Variants of a minibinder against myosin heavy chain kinase B

The starting design is a 65-residue minibinder with three helices and one long strand. The strand pairs with target strands on both sides, while the helices rest against the neighbouring surface. Its target is the alpha-type protein kinase domain of myosin heavy chain kinase B from Dictyostelium discoideum. None of these binders has been made or assayed, and all structures and outcomes are computed.

Target sequence: DPYTTTAQWTCTATLVKVEPVPFAEGAFRKAYHTLDLSKSGASGRYVSKIGKKPTPRPSYFEDVKMQMIAKKWADKYNSFKPPKKIEFLQSCVLEFVDRTSSDLICGAEPYVEGQYRKYNNNSGFVSNDERNTPQSFSHFTYEHSNHQLLIIDIQGVGDHYTDPQIHTYDGVGFGIGNLGQKGFEKFLDTHKCNAICQYLNLQSI

Starting binder sequence: LSDFEALIADLDEDLVKEILEVFARRNKLPNDSPEAKALLEEAARLLKKAAKMYAVKVFNWDKPQ

The two are predicted to dock like this:
Amino acid sequence: DPYTTTAQWTCTATLVKVEPVPFAEGAFRKAYHTLDLSKSGASGRYVSKIGKKPTPRPSYFEDVKMQMIAKKWADKYNSFKPPKKIEFLQSCVLEFVDRTSSDLICGAEPYVEGQYRKYNNNSGFVSNDERNTPQSFSHFTYEHSNHQLLIIDIQGVGDHYTDPQIHTYDGVGFGIGNLGQKGFEKFLDTHKCNAICQYLNLQSI
Amino acid sequence: LSDFEALIADLDEDLVKEILEVFARRNKLPNDSPEAKALLEEAARLLKKAAKMYAVKVFNWDKPQ
């Protein structure tokens, strides 16, 4: 995995402004509009995903590493010139400084305007959406890793994705959502190759 | 107003500029140096009265250029 062998953590300080009322909420986190005040226009618009309950600090960093691995796989997918290119958002960890007696830490990512959709998940769900790209991307990762890795939980706004899960053949790494070979089986049970799979010359599965 | 337009309303632009200059100096230093910590604390003190503005450490996982 060339991405993980050359990547490293960097840490910088910046100034953000955070809207105190969340605009979205899931089971574990609330989402807040955030501005990076060192940037102007759309490039400074972010989302802070703040947990409802304490989560171990290493989990935030592992989630970012997983998303950046998925981002590298998306770059590889795009190099095969698919009909539509995709992007995993560049996520990061924010640690708030000197705000309270206990520091706040959260994930953050660029804001993308539009309707959020979940296209597939780690249990074999496939959206009835007519969009072929999510399944073809998941299939691409399985084939081009020689069946060692599968990127799933494809979701986001249009072709901008976030919050993926990675399954690996050995089931090691990537948190408790890595279901190993059982995760592969769940994907294979419901996946139906589509026109983009054929266009990319992926082996029929 | 959009949620982002509301966020930029009433910005104290002079305070923002001052803090970003402190962070520019801080970001050139080793993260664990006493000087970097002091600059971060200076920025936090300036922000105590600023609504909705926060000093943050941003951790990125990326490969060098």

Each round mutates the baseline, meaning the best design so far, and is compared with it. Mutations are always in the binder.

1. Problem: Binder F4, in the first helix, rests against target H33, R45 and Y111. What does F4→R do? Solution: The variant ranks lower and is set aside. Arginine leaves those partners for target L35 and a hydrogen bond to the K39 backbone. An aromatic ring probably suits this patch better than a positive charge near target R45.

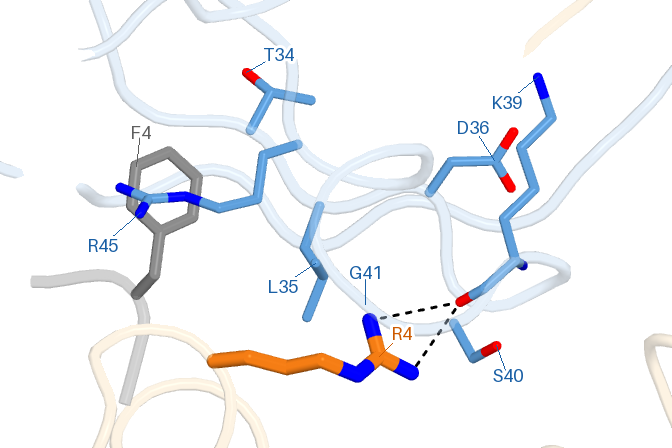
F4→R beside target L35, K39 and R45, with the old side chain gray, the new one orange and target residues blue. Throughout, dashed lines are the polar contacts of just the one model drawn; a bond that most other predictions lack is treated as absent in the text.

2. Problem: In the second helix, binder F23 covers target A13, T14 and L15. How does F23→I fare? Solution: It is expected to enhance affinity and becomes the baseline. Isoleucine covers the same residues, while binder L20 gains target L15 and L37. The smaller side chain may let the helix settle more closely against the target strand.

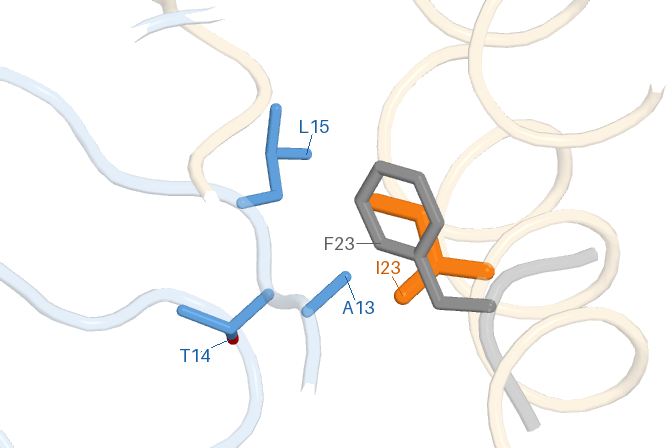
F23→I with target A13, T14 and L15.

3. Problem: One helical turn away, binder L20 touches target L15, L37 and S38. What follows from L20→V? Solution: The design probably ranks lower, so leucine stays. Valine keeps target L15 and S38 but loses L37, suggesting that it is too short to span this hydrophobic patch.

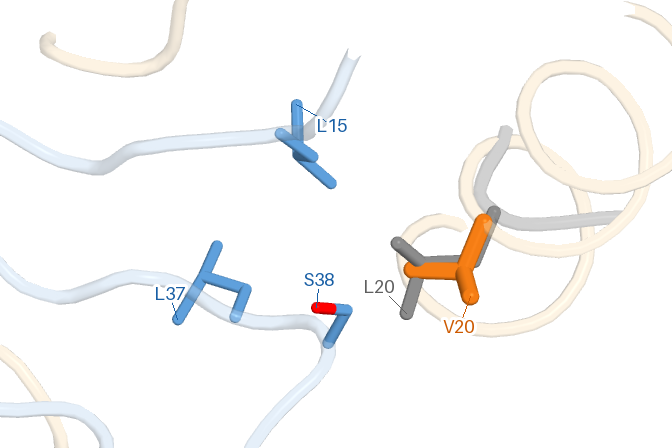
L20→V with target L15, L37 and S38.

4. Problem: K63, in the binder's tail, lies near the like charge of target K72. What is the effect of K63→L? Solution: The variant is predicted to bind more weakly and is dropped. Leucine removes the charge pairing and meets target M68, but the backbone hydrogen bond from binder N60 to target T10 disappears. The contacts leave the cause uncertain.

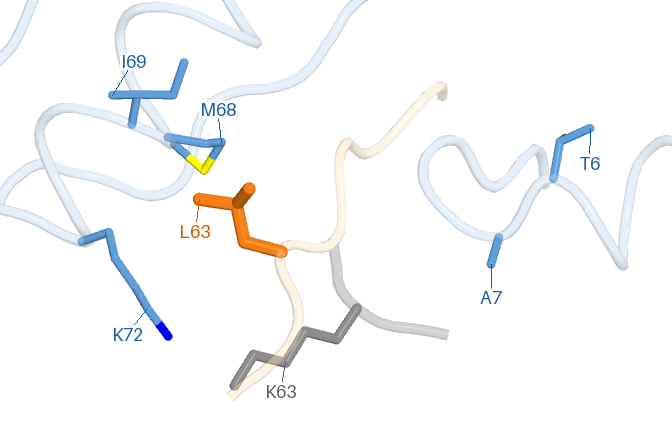
K63→L near target M68, I69 and K72.

5. Problem: Binder loop residue K52 touches target K17 and P20 and shares a backbone bond with V18. Binder E41, in the third helix, and A50, in the loop, have no lasting partners. How do E41→A, A50→Q and K52→G perform? Solution: Together they rank higher, and all are carried forward. Glycine keeps only the backbone bond, while A41 and Q50 stay off the target. Glycine may ease the turn into the strand, though its share cannot be separated.

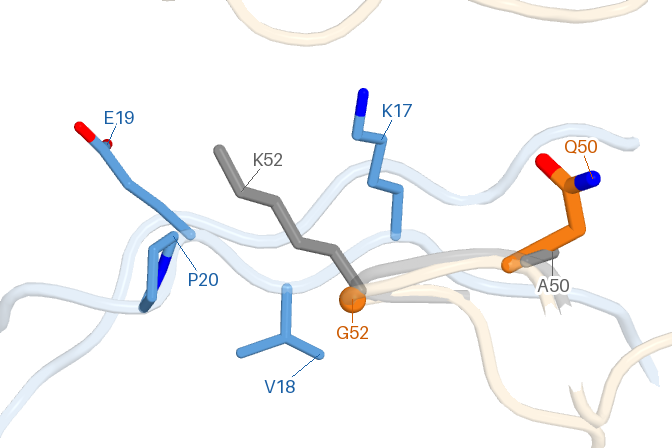
K52→G and A50→Q near target K17, V18 and P20.

6. Problem: Binder R45, in the third helix, has no regular target partner, and strand residue A55 meets target V97 through both backbone and side chain. What comes of R45→E with A55→V? Solution: The ranking hardly moves, and the baseline stands. Glutamate forms a salt bridge with target R99, and valine retains V97. Binder L20 loses target L15 and L37, which may offset any gain.

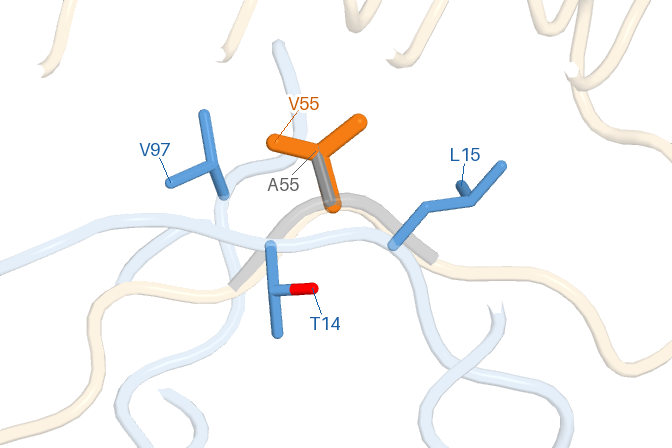
A55→V with target T14, L15 and V97.

7. Problem: Binder loop residue D32 hydrogen-bonds to target T4. On the binder strand, Y54 touches target V16, V18 and F96, and F59 sits among target residues including W9, F61 and V93. What about D32→N, Y54→S and F59→L? Solution: Predicted affinity is about the same, and none is kept. Asparagine bonds to the target T4 backbone, serine retains side-chain contact only with F96, and leucine preserves most of the ring's contacts. Intact backbone pairing may explain the tolerance.

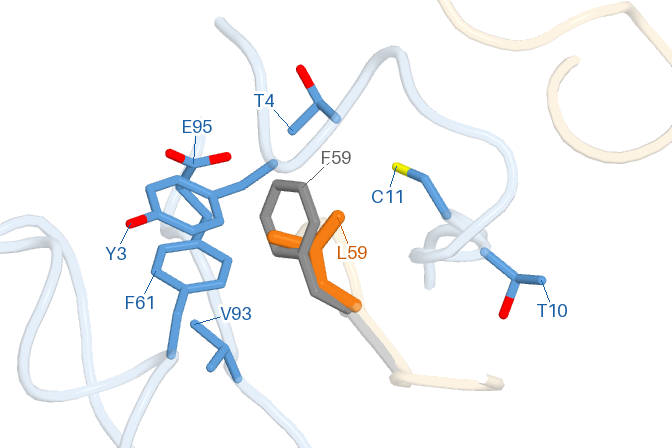
F59→L among target T4, C11, F61 and V93.

8. Problem: Binder L7, in the first helix, contacts target K17, E19, H33 and L35. Binder F59 sits by target W9 and F61, and binder N60 pairs with the target T10 backbone. How do L7→Q, F59→W and N60→R compare? Solution: They rank about level with the baseline, which stays. Glutamine only grazes target K17, tryptophan adds a hydrogen bond to E95, and arginine keeps its pairing but nears positive K39. Gains and losses may cancel.

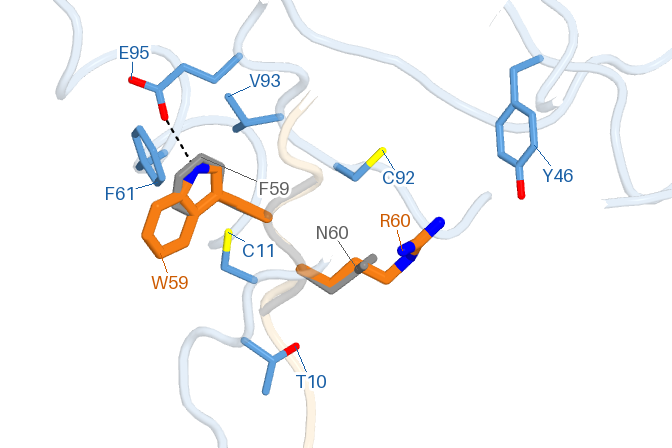
F59→W and N60→R with target T10, F61, V93 and E95.

9. Problem: Binder D3, in the first helix, hydrogen-bonds to target H33, and binder A55 lies against target V97. What happens with D3→G and A55→V? Solution: The pair is predicted to bind more tightly and enters the baseline. Glycine just brushes target E19 and H33, while valine keeps the backbone bond and contact with V97. Valine's preference for strands could help, but neither mutation is tested alone.

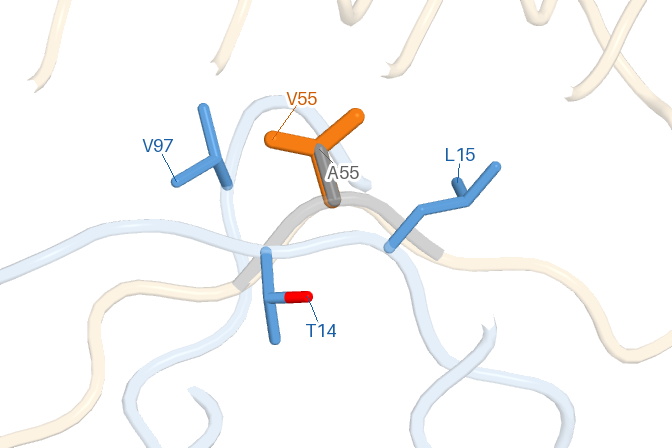
A55→V beside target T14, L15 and V97.

10. Problem: Binder R45 still lacks a lasting target contact. What does R45→E do by itself? Solution: Expected affinity is essentially unchanged, so arginine remains. Glutamate makes only glancing contact with target R99. Opposite charges at an exposed edge probably gain little, since water competes for both.

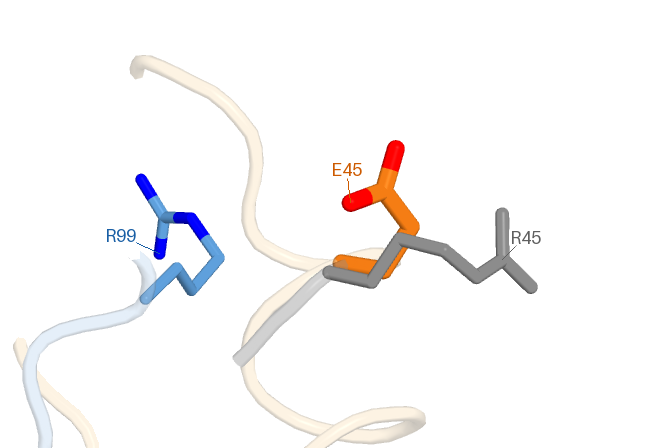
R45→E with target R99.

11. Problem: In the binder's second helix, V16 touches target L15 and L37, and I23 covers target A13 to L15. Binder strand residue V56 meets target T14, V16, E95 and F96. Where do V16→I, I23→F and V56→R lead? Solution: The variant is far inferior by the score and is discarded. Both helix positions keep their partners, and arginine reaches the target L94 backbone. Placing a charge in largely hydrophobic surroundings is a plausible cost, alongside the reversal of round 2.

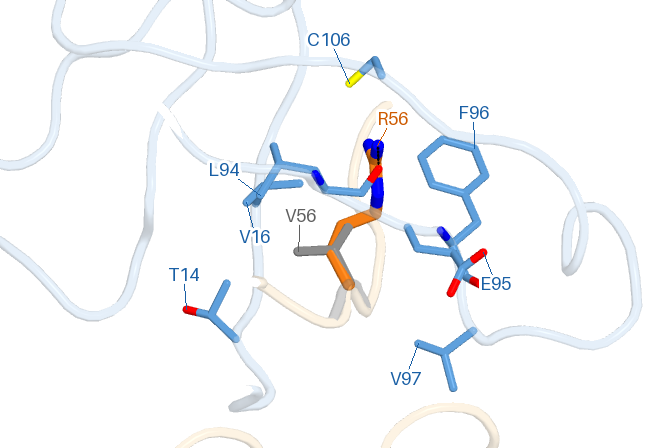
V56→R among target V16, L94, E95 and F96.

12. Problem: Binder V55 pairs with the backbone of target V97 and leans on that residue. How does V55→W fare? Solution: It is expected to reduce affinity sharply, and valine stays. Tryptophan still contacts V97, but binder L40 loses its hold there, and binder Y54 loses side-chain contact with target V16. The bulky ring probably crowds the junction of helix, strand and target.

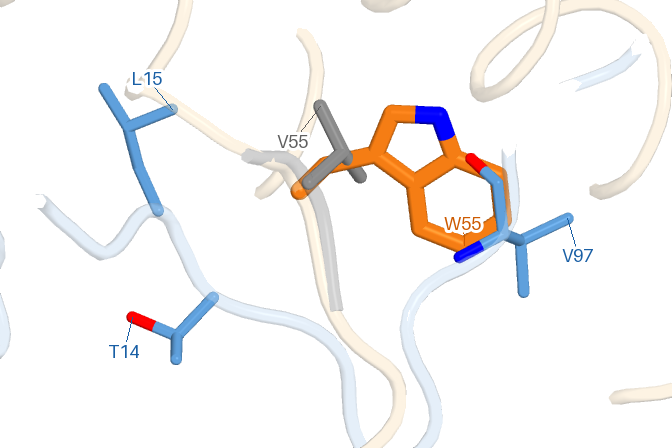
V55→W with target T14, L15 and V97.

13. Problem: Binder I19, in the second helix, touches target L15, and binder G52 bonds to the target V18 backbone. Binder strand residue K57 touches target C11 and pairs with E95. What do I19→V, G52→N and K57→L bring? Solution: The ranking is much the same, and the baseline holds. Valine retains target L15, asparagine adds P20, and leucine adds A13 and V97. Binder N31 and D32 let go of target T4, perhaps balancing these additions.

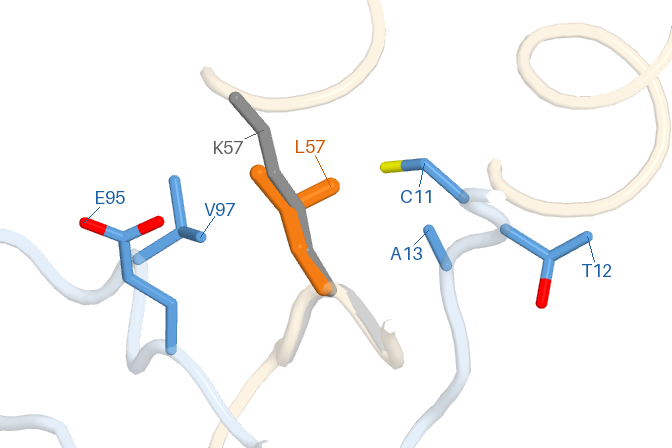
K57→L with target C11, A13, E95 and V97.

14. Problem: Binder L7 lies among target K17, E19, H33 and L35. Where the binder strand begins, G52 pairs with target V18, and M53 touches target L15 and K17. What results from L7→W, G52→I and M53→L? Solution: Much weaker binding is predicted, so none is adopted. Tryptophan adds target V18 and T34, isoleucine adds K17 and P20, and leucine loses L15. Binder F4 also leaves target H33 and Y111, possibly displaced by the added bulk, though no single mutation can be blamed.

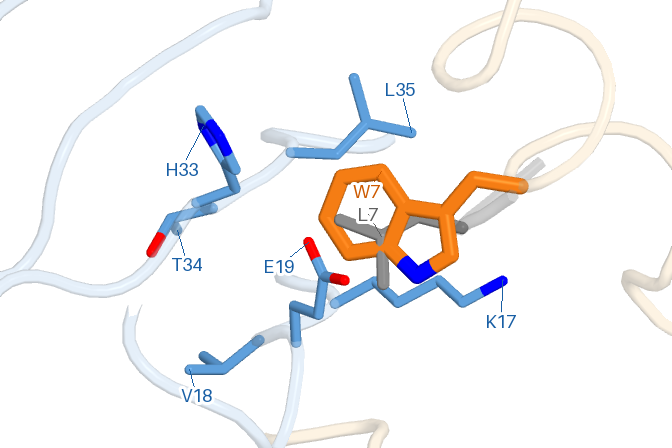
L7→W among target K17, E19, H33 and L35.

15. Problem: Just past the strand, binder D62 shares a backbone bond with target Q8. What does D62→Y change? Solution: It ranks about equally and is not retained. Tyrosine keeps the bond and spreads over target A7, Q8, W9 and T10. Extra contact at this end of the interface appears to be worth little.

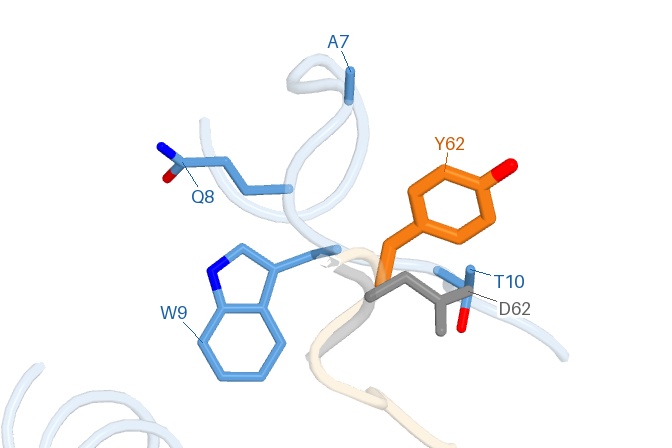
D62→Y along target A7, Q8, W9 and T10.

16. Problem: Binder L47, in the third helix, rests on target L15. What is the effect of L47→A? Solution: The variant ranks slightly higher and becomes the baseline. Alanine scarcely reaches L15, but binder A44 now meets target V97, binder M53 meets target L37, and the binder A51 backbone bonds to target K17. A smaller side chain may give its neighbours room to settle.

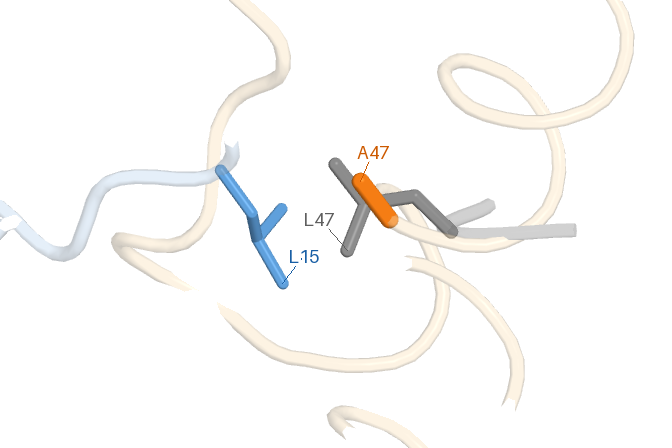
L47→A with target L15.

17. Problem: Binder loop residue L11 touches target K17 and L37. On the binder strand, Y54 contacts target V18 and F96, and K57 contacts target C11. How do L11→E, Y54→L and K57→Y perform? Solution: The combination is inferior by the score, leaving the baseline in place. Glutamate forms a salt bridge with target K17 but loses L37, leucine loses V18, and tyrosine adds contact with E95 and V97. Binder D10 loses its own bridge to K17, and binder V16 leaves target L15 and L37, so lost hydrophobic cover may dominate.

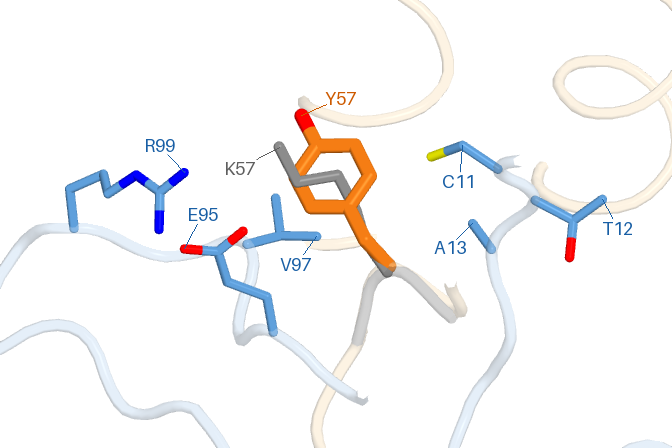
K57→Y with target C11, E95 and V97.

18. Problem: Binder L7 touches target K17, E19, H33 and L35, and binder Y54 touches target V18 and F96. At the strand's end, binder W61 lies against target Q8, W9, K65 and M68. What follows from L7→W, Y54→S and W61→N? Solution: These mutations are expected to reduce affinity and are left out. The new tryptophan shifts off target H33 and L35, serine loses V18, and asparagine bonds to the A7 backbone but gives up K65 and M68. Reduced nonpolar contact is a likely cause, though the individual effects are unresolved.

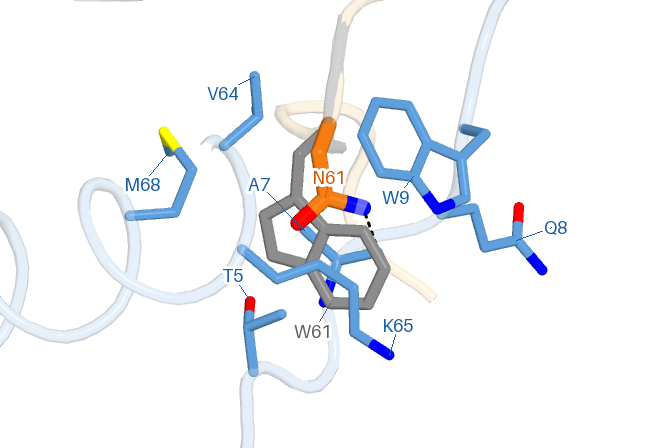
W61→N near target A7, W9, K65 and M68.

The best design overall is the baseline from round 16, carrying D3→G, F23→I, E41→A, L47→A, A50→Q, K52→G and A55→V. It ranks far higher than the start, and its interface is predicted with confidence.

Final binder sequence: LSGFEALIADLDEDLVKEILEVIARRNKLPNDSPEAKALLAEAARLAKKQAGMYVVKVFNWDKPQ

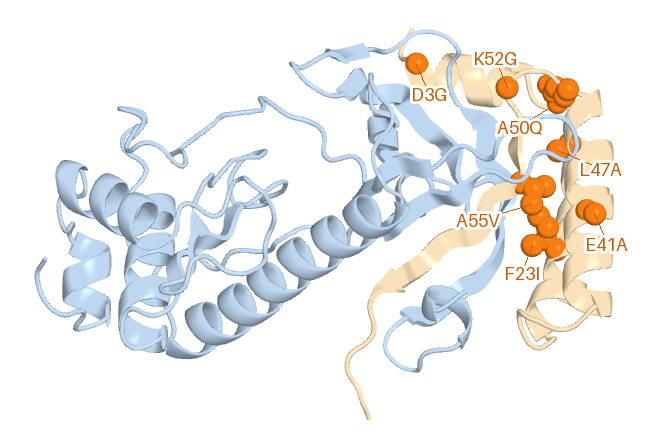
The final complex, with the target pale blue, the binder pale orange and side chains that differ from the start as orange spheres.

For this target, the predictions favor a binder strand whose backbone pairs with target Q8 to V18 on one side and V93 to V97 on the other. Along the binder, they favor compact hydrophobic residues at 55 and 56 and a sizeable one at 59, where leucine and tryptophan also appear tolerated in combinations. The best design has glycine at 52 and tryptophan at 61, though neither is tested in isolation.

In the helices, the predictions favor an aromatic ring at binder position 4, facing target H33, R45 and Y111. Around target L15, they prefer isoleucine at binder position 23, probably leucine at 20 and, slightly, alanine at 47. They disfavor arginine at 4, tryptophan at 55 and leucine at 63, as well as the combinations containing arginine at 56 or tryptophan at 7. Added contacts or salt bridges alone do not reliably improve predicted affinity.